Fitting a minibinder to a DUF115 domain protein

A tryptophan sat partway along a helix of the target, a DUF115 domain-containing protein from unclassified Candidatus Poseidoniales. Around it lay a mostly nonpolar site, made up of that helix, the loop following it and some neighbouring strands and loops. The binder was a 64-residue miniprotein that laid two helices across this surface. None of these binders was made or assayed, so every structure and binding effect here is a prediction.

Target sequence: MAGLIRRMVLRPTEVAILGAAVEADEVLRVLERPALLVAADGSAGVLSTLPDSTAERAWSRLACIVSDGDGGQGTIEAVKRGIPVFLHAHGDNFAEWASLLEIAAGSATPSPLVLTHQTPTTIPGMHNPGGFTDGDRAACVVRSMGVPNEAITMLGTRIDVVGRWSGVTDPDTKMQKLQWMDRVLRTLEINY

Starting binder: MKKKSKKGSKKEKALRNKVIKSLKELIKEQEESKKKTKDEEKKEAKKEFIKQLKIFLNYLKAQQ

Here is the predicted structure of the unmutated complex.
């Protein structure tokens, strides 16, 4: 994780956070700039929709993922590539965690992990960066590394639709969580 | 956030116990793999991964 922090702050680098509603053309436009990518939820899956050489460029810029383990094939591919993971503990997501950790264990160099939670209590060895969804949590994580708001670009973060890259969830529940996401992003003064 | 209830506590306990068992086995396997690893950078990565697995294990055990 020290290497991740250095990557984020030692160069004045734009950080584009890919939300669950991200489209391929948004990623293509960001790749024209020297931006790092951070994928929330299953949004790394958008990279598989790009042409192969462009996809590899995007993967090389993917600095970390922020996920609860339910991010589908994009999250699995990121872990296989050794990309750092902020892995969130909540409710009953233990099986998804275990599955992703087993995939990571299959690598000679497992992904760096940071374990996060959202309870008001301190949990030894775990972090609470804030956030109600993976998208706003990703913004909190990037901020906590020292990236200023003006360097953060939110792509495919919407409050009016359940994005294609969302994990398996009830749509009404997801829409309510997106309202809480809006509150967090407004409190952080992050435009999206 | 909805209030925590005992709803589904038997199913949750069974799932948690299964994950705890799987995680203990994974930690054991990773410790053995770490001992066999000669490359210092790879060995350090495994050490940190095992540390995170143990934190997760402790989290799950505290929920019992």
């Amino acid at each position: 994780m020290a290497g991740l922090i250095r990557r984020m702050v030692l160069r004045p680098t734009e950080v584009a956070i890919l939300g669950a509603a991200v489209e391929a053309d948004e990623v293509l436009r960001v790749l024209e700039r020297p931006a790092l990518l951070v994928a929330a939820d299953g949004s790394a899956g958008v990279l598989s929709t790009l042409p192969d050489s462009t996809a590899e460029r995007a993967w090389s810029r993917l600095a970390c993922i922020v996920s609860d383990g339910d991010g589908g094939q994009g999250t699995i591919e990121a872990v296989k590539r050794g990309i750092p993971v902020f892995l969130h503990a909540h409710g009953d997501n233990f099986a998804e965690w275990a599955s992703l950790l087993e995939i990571a264990a299959g690598s000679a160099t497992p992904s760096p992990l940071v374990l996060t939670h959202q309870t008001p209590t301190t949990i030894p060895g775990m972090h609470n960066p804030g956030g109600f969804t993976d998208g706003d949590r990703a913004a909190c994580v990037v901020r906590s590394m020292g990236v200023p708001n003006e360097a953060i670009t939110m792509l495919g973060t919407r409050i009016d639709v359940v994005g294609r890259w969302s994990g398996v969830t009830d749509p009404d529940t997801k829409m309510q969580k997106l309202q809480w996401m809006d509150r967090v992003l407004r409190t952080l003064e992050i435009n999206y | 956030m909805k209030k925590k209830s005992k709803k589904g506590s038997k199913k949750e306990k069974a799932l948690r116990n299964k994950v705890i068992k799987s995680l203990k086995e994974l930690i054991k396997e990773q410790e053995e793999s770490k001992k066999k690893t000669k490359d210092e950078e790879k060995k350090e990565a495994k050490k940190e991964f095992i540390k995170q697995l143990k934190i997760f294990l402790n989290y799950l055990k505290a929920q019992q």

At the start, the binder's first helix ran along the target helix, with binder R16, V19, L26 and Q30 covering the stretch from target F94 to A105. The second helix placed binder F49, L53, F56 and L60 against the same target helix, with F56 beside the tryptophan, W97, while binder I55 and Y59 reached the adjacent strands and loop. Each mutant was built on the working design, meaning the best one so far, and compared with it. Mutations always refer to binder residues.

1. K46->Q/Q52->H reduced predicted binding. Both positions were on the second helix, where K46 had grazed the target loop at S107, A108 and P110, and Q52 had rested against target L113. The model could not place the mutant reliably, so its new contacts were unknown. Losing a positive charge beside the loop may have mattered, as may putting a rigid ring next to L113, but the two effects could not be separated. The starting sequence remained the working design.

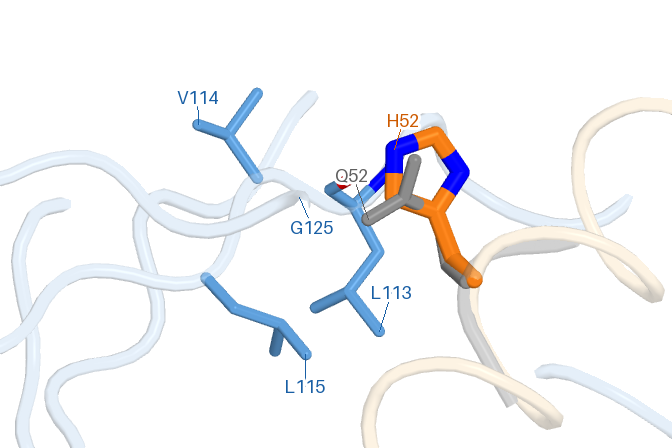
Q52->H near target L113, V114, L115 and G125, with the old side chain in gray, the new one in orange and target residues in blue. Dashes in these pictures mark polar contacts in a single prediction; the text follows the consensus of the predictions, so the two can differ.

2. F56->A was expected to be a much stronger binder. The phenylalanine, on the second helix, had touched target W97 and L101, whereas the alanine touched only W97. A smaller side chain giving a better result suggested that the ring had been crowded against the bulky tryptophan, and that a methyl group let the helix settle more comfortably. A hydrophobic residue can look well placed and still be too large for its space. This mutant became the working design.

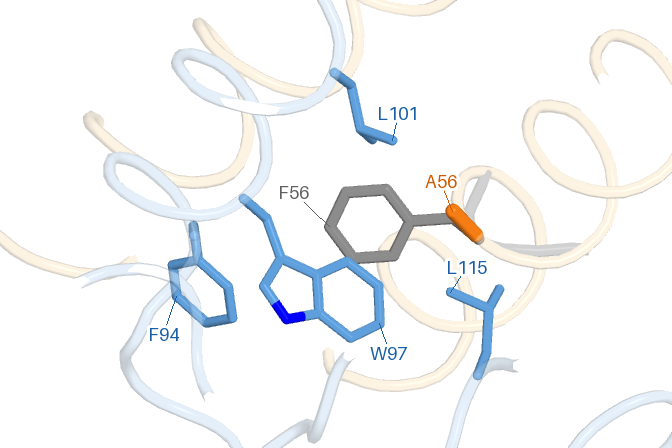
F56->A with target F94, W97, L101 and L115.

3. With K46->R/F49->L, the modelled interface deteriorated. The arginine formed hydrogen bonds to the backbone of target A105 and S107 and lay against P110, a closer engagement than the lysine had managed. One turn along the helix, however, the leucine kept only A105 and P110, giving up the phenylalanine's contacts with target A104 and L113. Elsewhere, binder L15 picked up target A95, and binder Q30 lost its hydrogen bond to the A105 backbone. The new polar contacts apparently did not make up for the losses, although neither mutation could be blamed individually. Both were dropped.

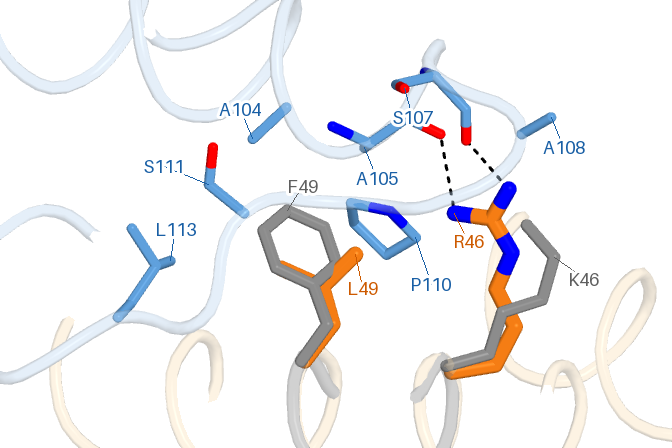
K46->R/F49->L among target A104, A105, S107, A108, P110 and L113.

4. K46->E made the binder far less likely to bind, by the model. The lysine's light contact with target S107, A108 and P110 gave way to a glutamate with no lasting partner, and the hydrogen bond from binder Q30 to target A105 disappeared. The target helix ended here, and the C-terminal end of a helix exposes backbone carbonyl oxygens that tend to suit a positive charge and repel a negative one. That probably explained why so peripheral a residue mattered so much. The lysine stayed.

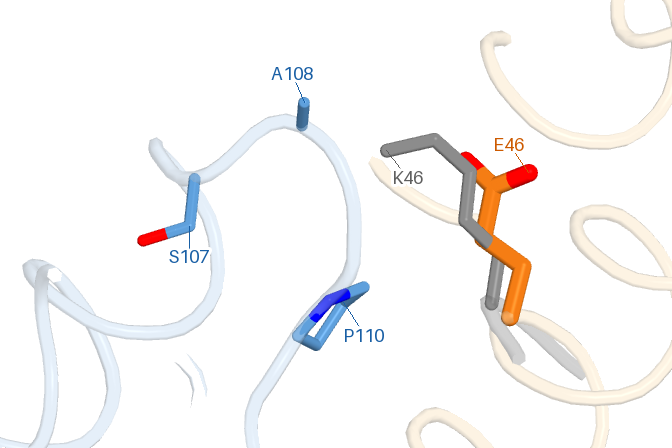
K46->E beside target S107, A108 and P110.

5. Predicted binding was essentially unchanged by E41->R. Neither the glutamate nor the arginine held a consistent contact with the target from this position on the second helix, so the charge reversal had little to act on. Binder F49 gained a contact with target L101, without any evident benefit. The mutation was not kept.

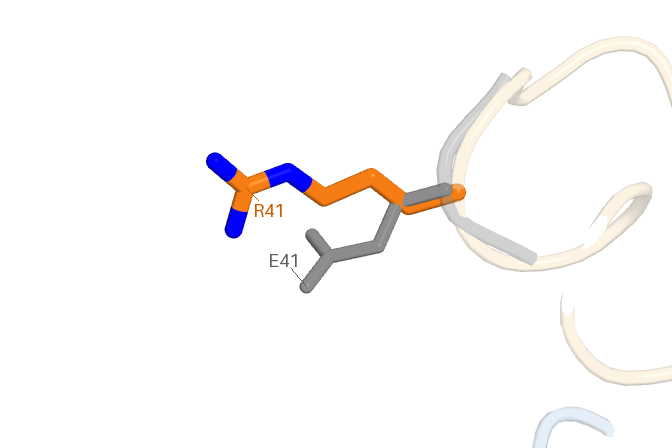
E41->R, with no target residue near enough to be drawn.

6. L23->I/F49->L was expected to be a much weaker binder. On the first helix, position 23 only brushed target L101, whether it held leucine or isoleucine. On the second, the leucine at 49 again kept target A105 and P110 while losing A104 and L113. The visible damage was therefore at 49, where leucine seemed too small to span the patch the aromatic ring had covered, though a contribution from I23 could not be excluded. The working design did not change.

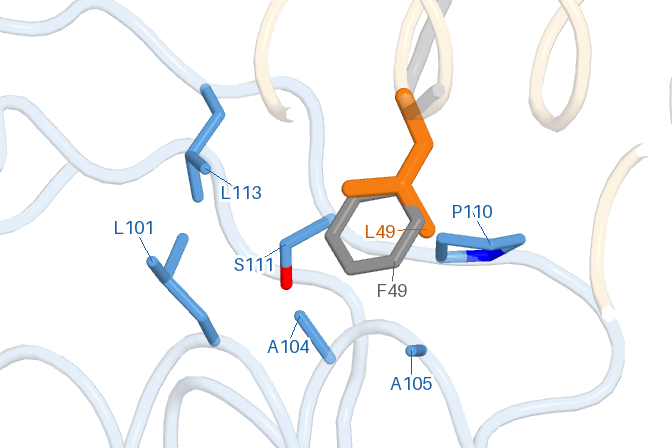
F49->L with target L101, A104, A105, P110, S111 and L113.

7. After I55->Y, predicted binding was reduced. The isoleucine, on the second helix, had lain against target L115 in a strand and G125 in a loop. The tyrosine kept G125 and reached P124, but let go of L115. The longer, more polar side chain appeared to have traded a snug aliphatic contact for a less useful position against the loop, and the isoleucine was retained.

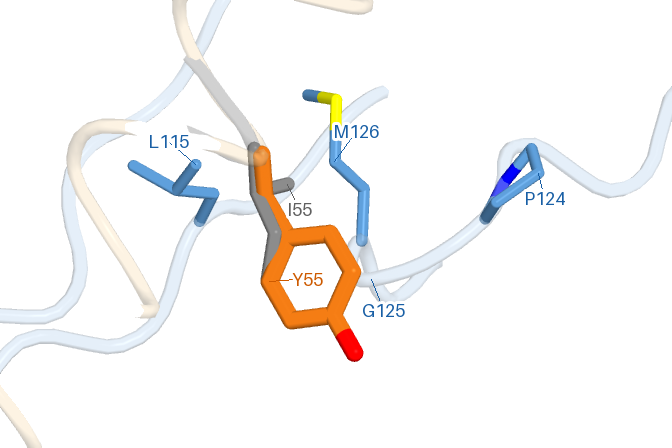
I55->Y near target L115, P124, G125 and M126.

8. E12->D left the binder about as likely to bind, by the model. The glutamate, on the first helix, had sat close to the like charge of target D92. The shorter aspartate no longer showed that close approach and just skimmed target F94. Easing a repulsion might have been expected to help, but the charge remained, and at the rim of an interface water can screen such pairs. The mutation was not carried forward.

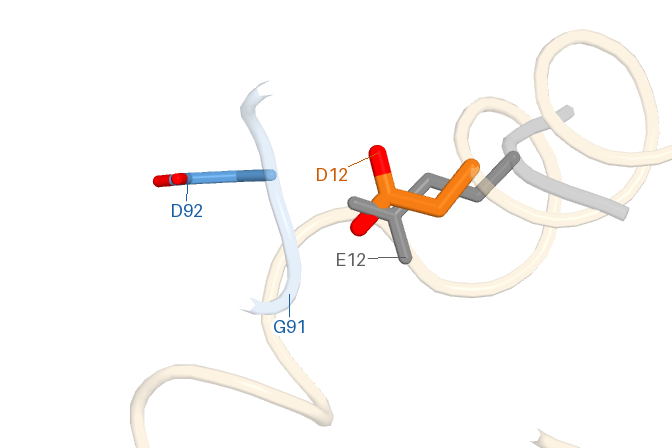
E12->D near target G91 and D92.

9. The modelled interface deteriorated sharply with F49->M. Methionine preserved the contacts with target A104, A105 and L113 but missed P110. The first helix suffered as well, as binder L26 came away from target L101 and binder Q30 lost its backbone hydrogen bond to A105. This single mutation showed that hydrophobicity alone was not enough at 49. A broad, rigid ring probably bridged the target's helix, loop and strand in a way that neither methionine nor leucine could, so the phenylalanine stayed.

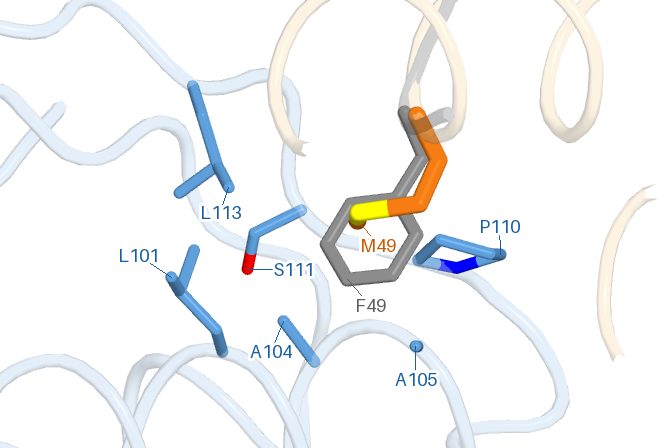
F49->M among target L101, A104, A105, P110, S111 and L113.

10. Q30->N/K46->H greatly reduced predicted binding. Binder Q30 had both lain against target A105 and hydrogen bonded to its backbone, while K46 had skirted the loop just beyond. No dependable placement emerged for the mutant, so any explanation was tentative. Asparagine is one carbon shorter than glutamine and may have fallen short of the backbone, and histidine lacks lysine's reach and reliable charge. Either or both could have been responsible, and neither was kept.

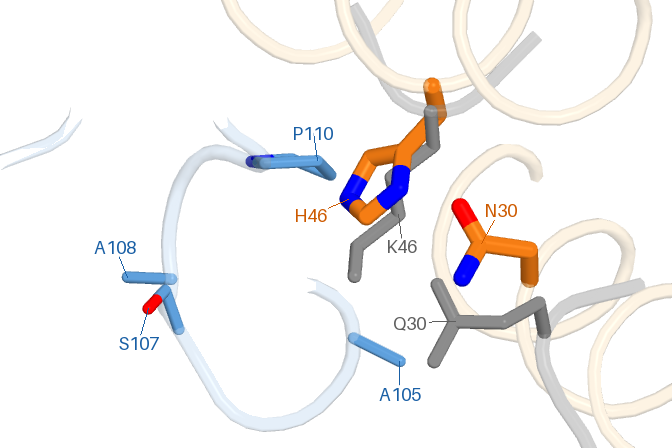
Q30->N/K46->H beside target A105, S107, A108 and P110.

11. With K42->Q, predicted binding improved. The lysine and the glutamine both rested against target A108 from the second helix, so the local contacts did not explain the gain. Binder F49 added a contact with target L101, but the same had happened in mutant 5 to no effect. Possibly it helped to remove a positive charge from this lysine-rich stretch of the binder. Q42 joined A56 in the working design.

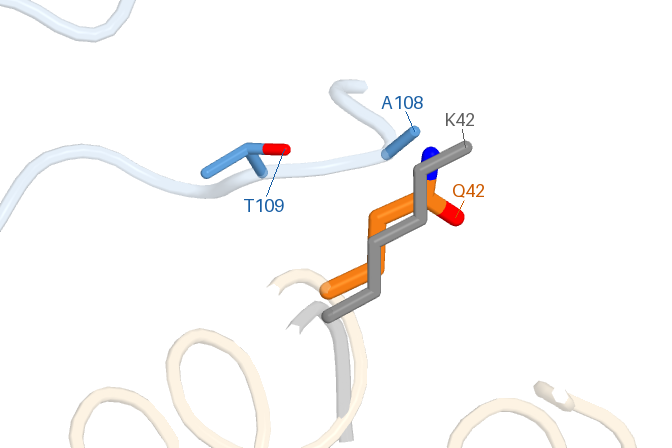
K42->Q next to target A108 and T109.

12. Q42->E made no real difference to predicted binding. The glutamate kept the contact with target A108 and added one with T109. The position thus accepted a neutral or a negative side chain about equally, consistent with the previous gain having come from removing the lysine. An acid was tolerated here even though it had been very costly one turn away, at 46. The working design kept its glutamine.

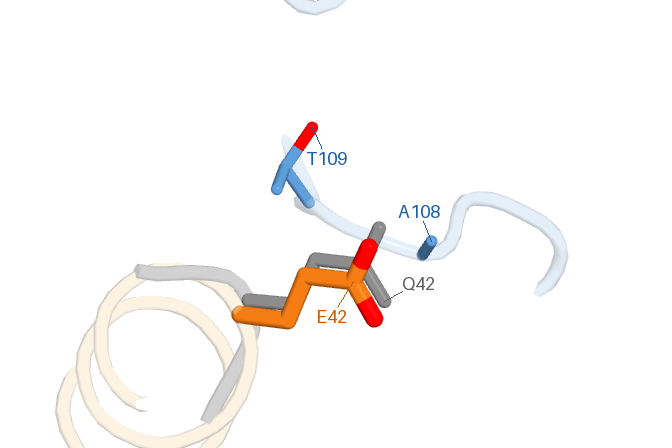
Q42->E next to target A108 and T109.

13. L26->I was expected to bind about as well as the working design. From the first helix, the leucine had reached target L101, E102 and A105, while the isoleucine, which branches closer to the backbone, touched only E102. The contacts alone did not explain why this cost so little, but the position seemed less particular about shape than 49. The leucine was left in place.

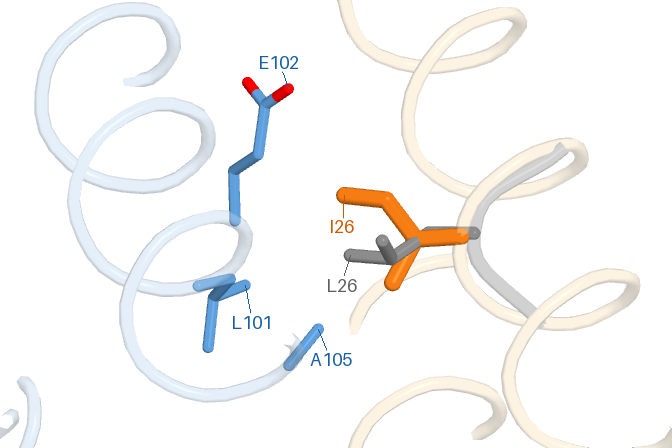
L26->I with target L101, E102 and A105.

14. F49->P produced a binder that was much less likely to bind, by the model. The phenylalanine had been covering target L101, A104, A105 and P110, and the mutant could not be positioned with any certainty. Proline removed the ring and, having no backbone amide hydrogen, probably also disrupted the middle of the second helix. The mutation was discarded.

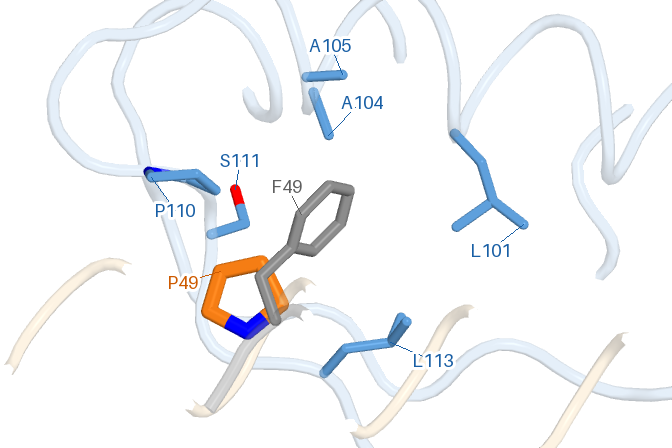
F49->P laid onto the earlier design's pose, with target L101, A104, A105, P110, S111 and L113.

15. The modelled interface improved with S22->R/L23->I. On the first helix, the serine had made a hydrogen bond to target E102, and the arginine instead lay along that glutamate and formed a salt bridge with it. Next door, the isoleucine sat firmly against target L101, which the leucine had only brushed, while binder L26 lost touch with target A105. A charge pair beside a closer hydrophobic contact was a plausible source of the gain, but the credit could not be divided between the mutations. Both were kept.

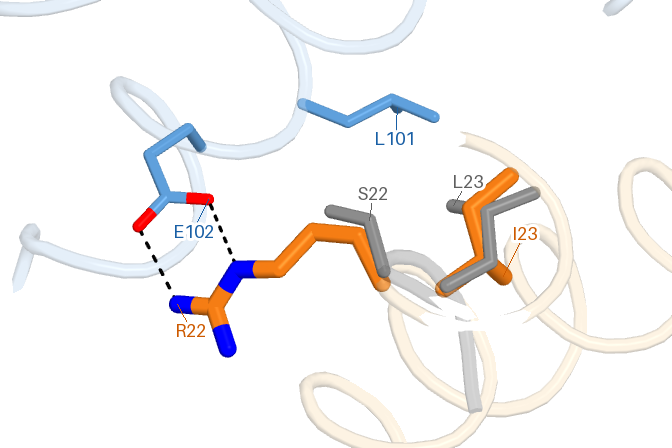
S22->R/L23->I against target L101 and E102.

That last mutant was the best design overall, differing from the start by S22->R/L23->I/K42->Q/F56->A. Its interface was modelled with confidence, and it was expected to be a much stronger binder than the starting sequence.

Final binder: MKKKSKKGSKKEKALRNKVIKRIKELIKEQEESKKKTKDEEQKEAKKEFIKQLKIALNYLKAQQ

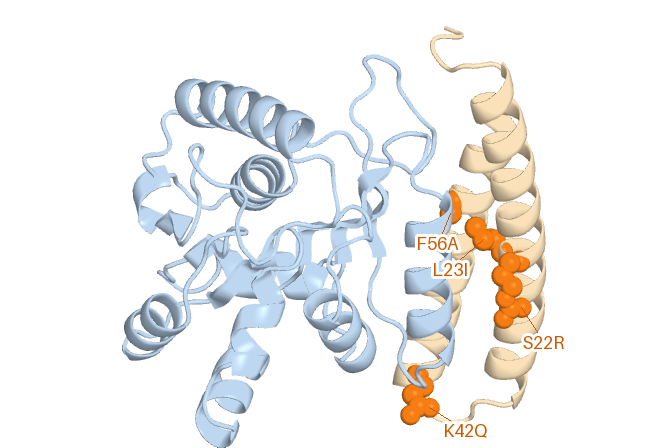
The final complex, with the target in pale blue, the binder in pale orange and side chains that differ from the start as orange spheres.

For this target, the predictions favored a nonpolar interface with carefully matched side-chain sizes. Binder position 49 needed its phenylalanine, spread over target L101, A104, A105 and P110, while position 56 did far better with a small alanine against target W97. Isoleucine at 55 kept hold of target L115, and position 26 accepted leucine or isoleucine. Binder V19, L53, Y59 and L60 completed the hydrophobic surface but were never varied.

Around that core, the predictions favored lysine at binder position 46, near the end of the target helix, and glutamine or glutamate over lysine at 42. Arginine at 22 and isoleucine at 23, facing target E102 and L101, were favored as a pair. The hydrogen bond from binder Q30 to the target A105 backbone looked worth preserving, although Q30 was never changed alone, and the mutations at 12 and 41 hardly mattered. The things to avoid, by the model, were a negative charge at 46, a bulky ring at 55 or 56, and a flexible, smaller or helix-breaking replacement for F49.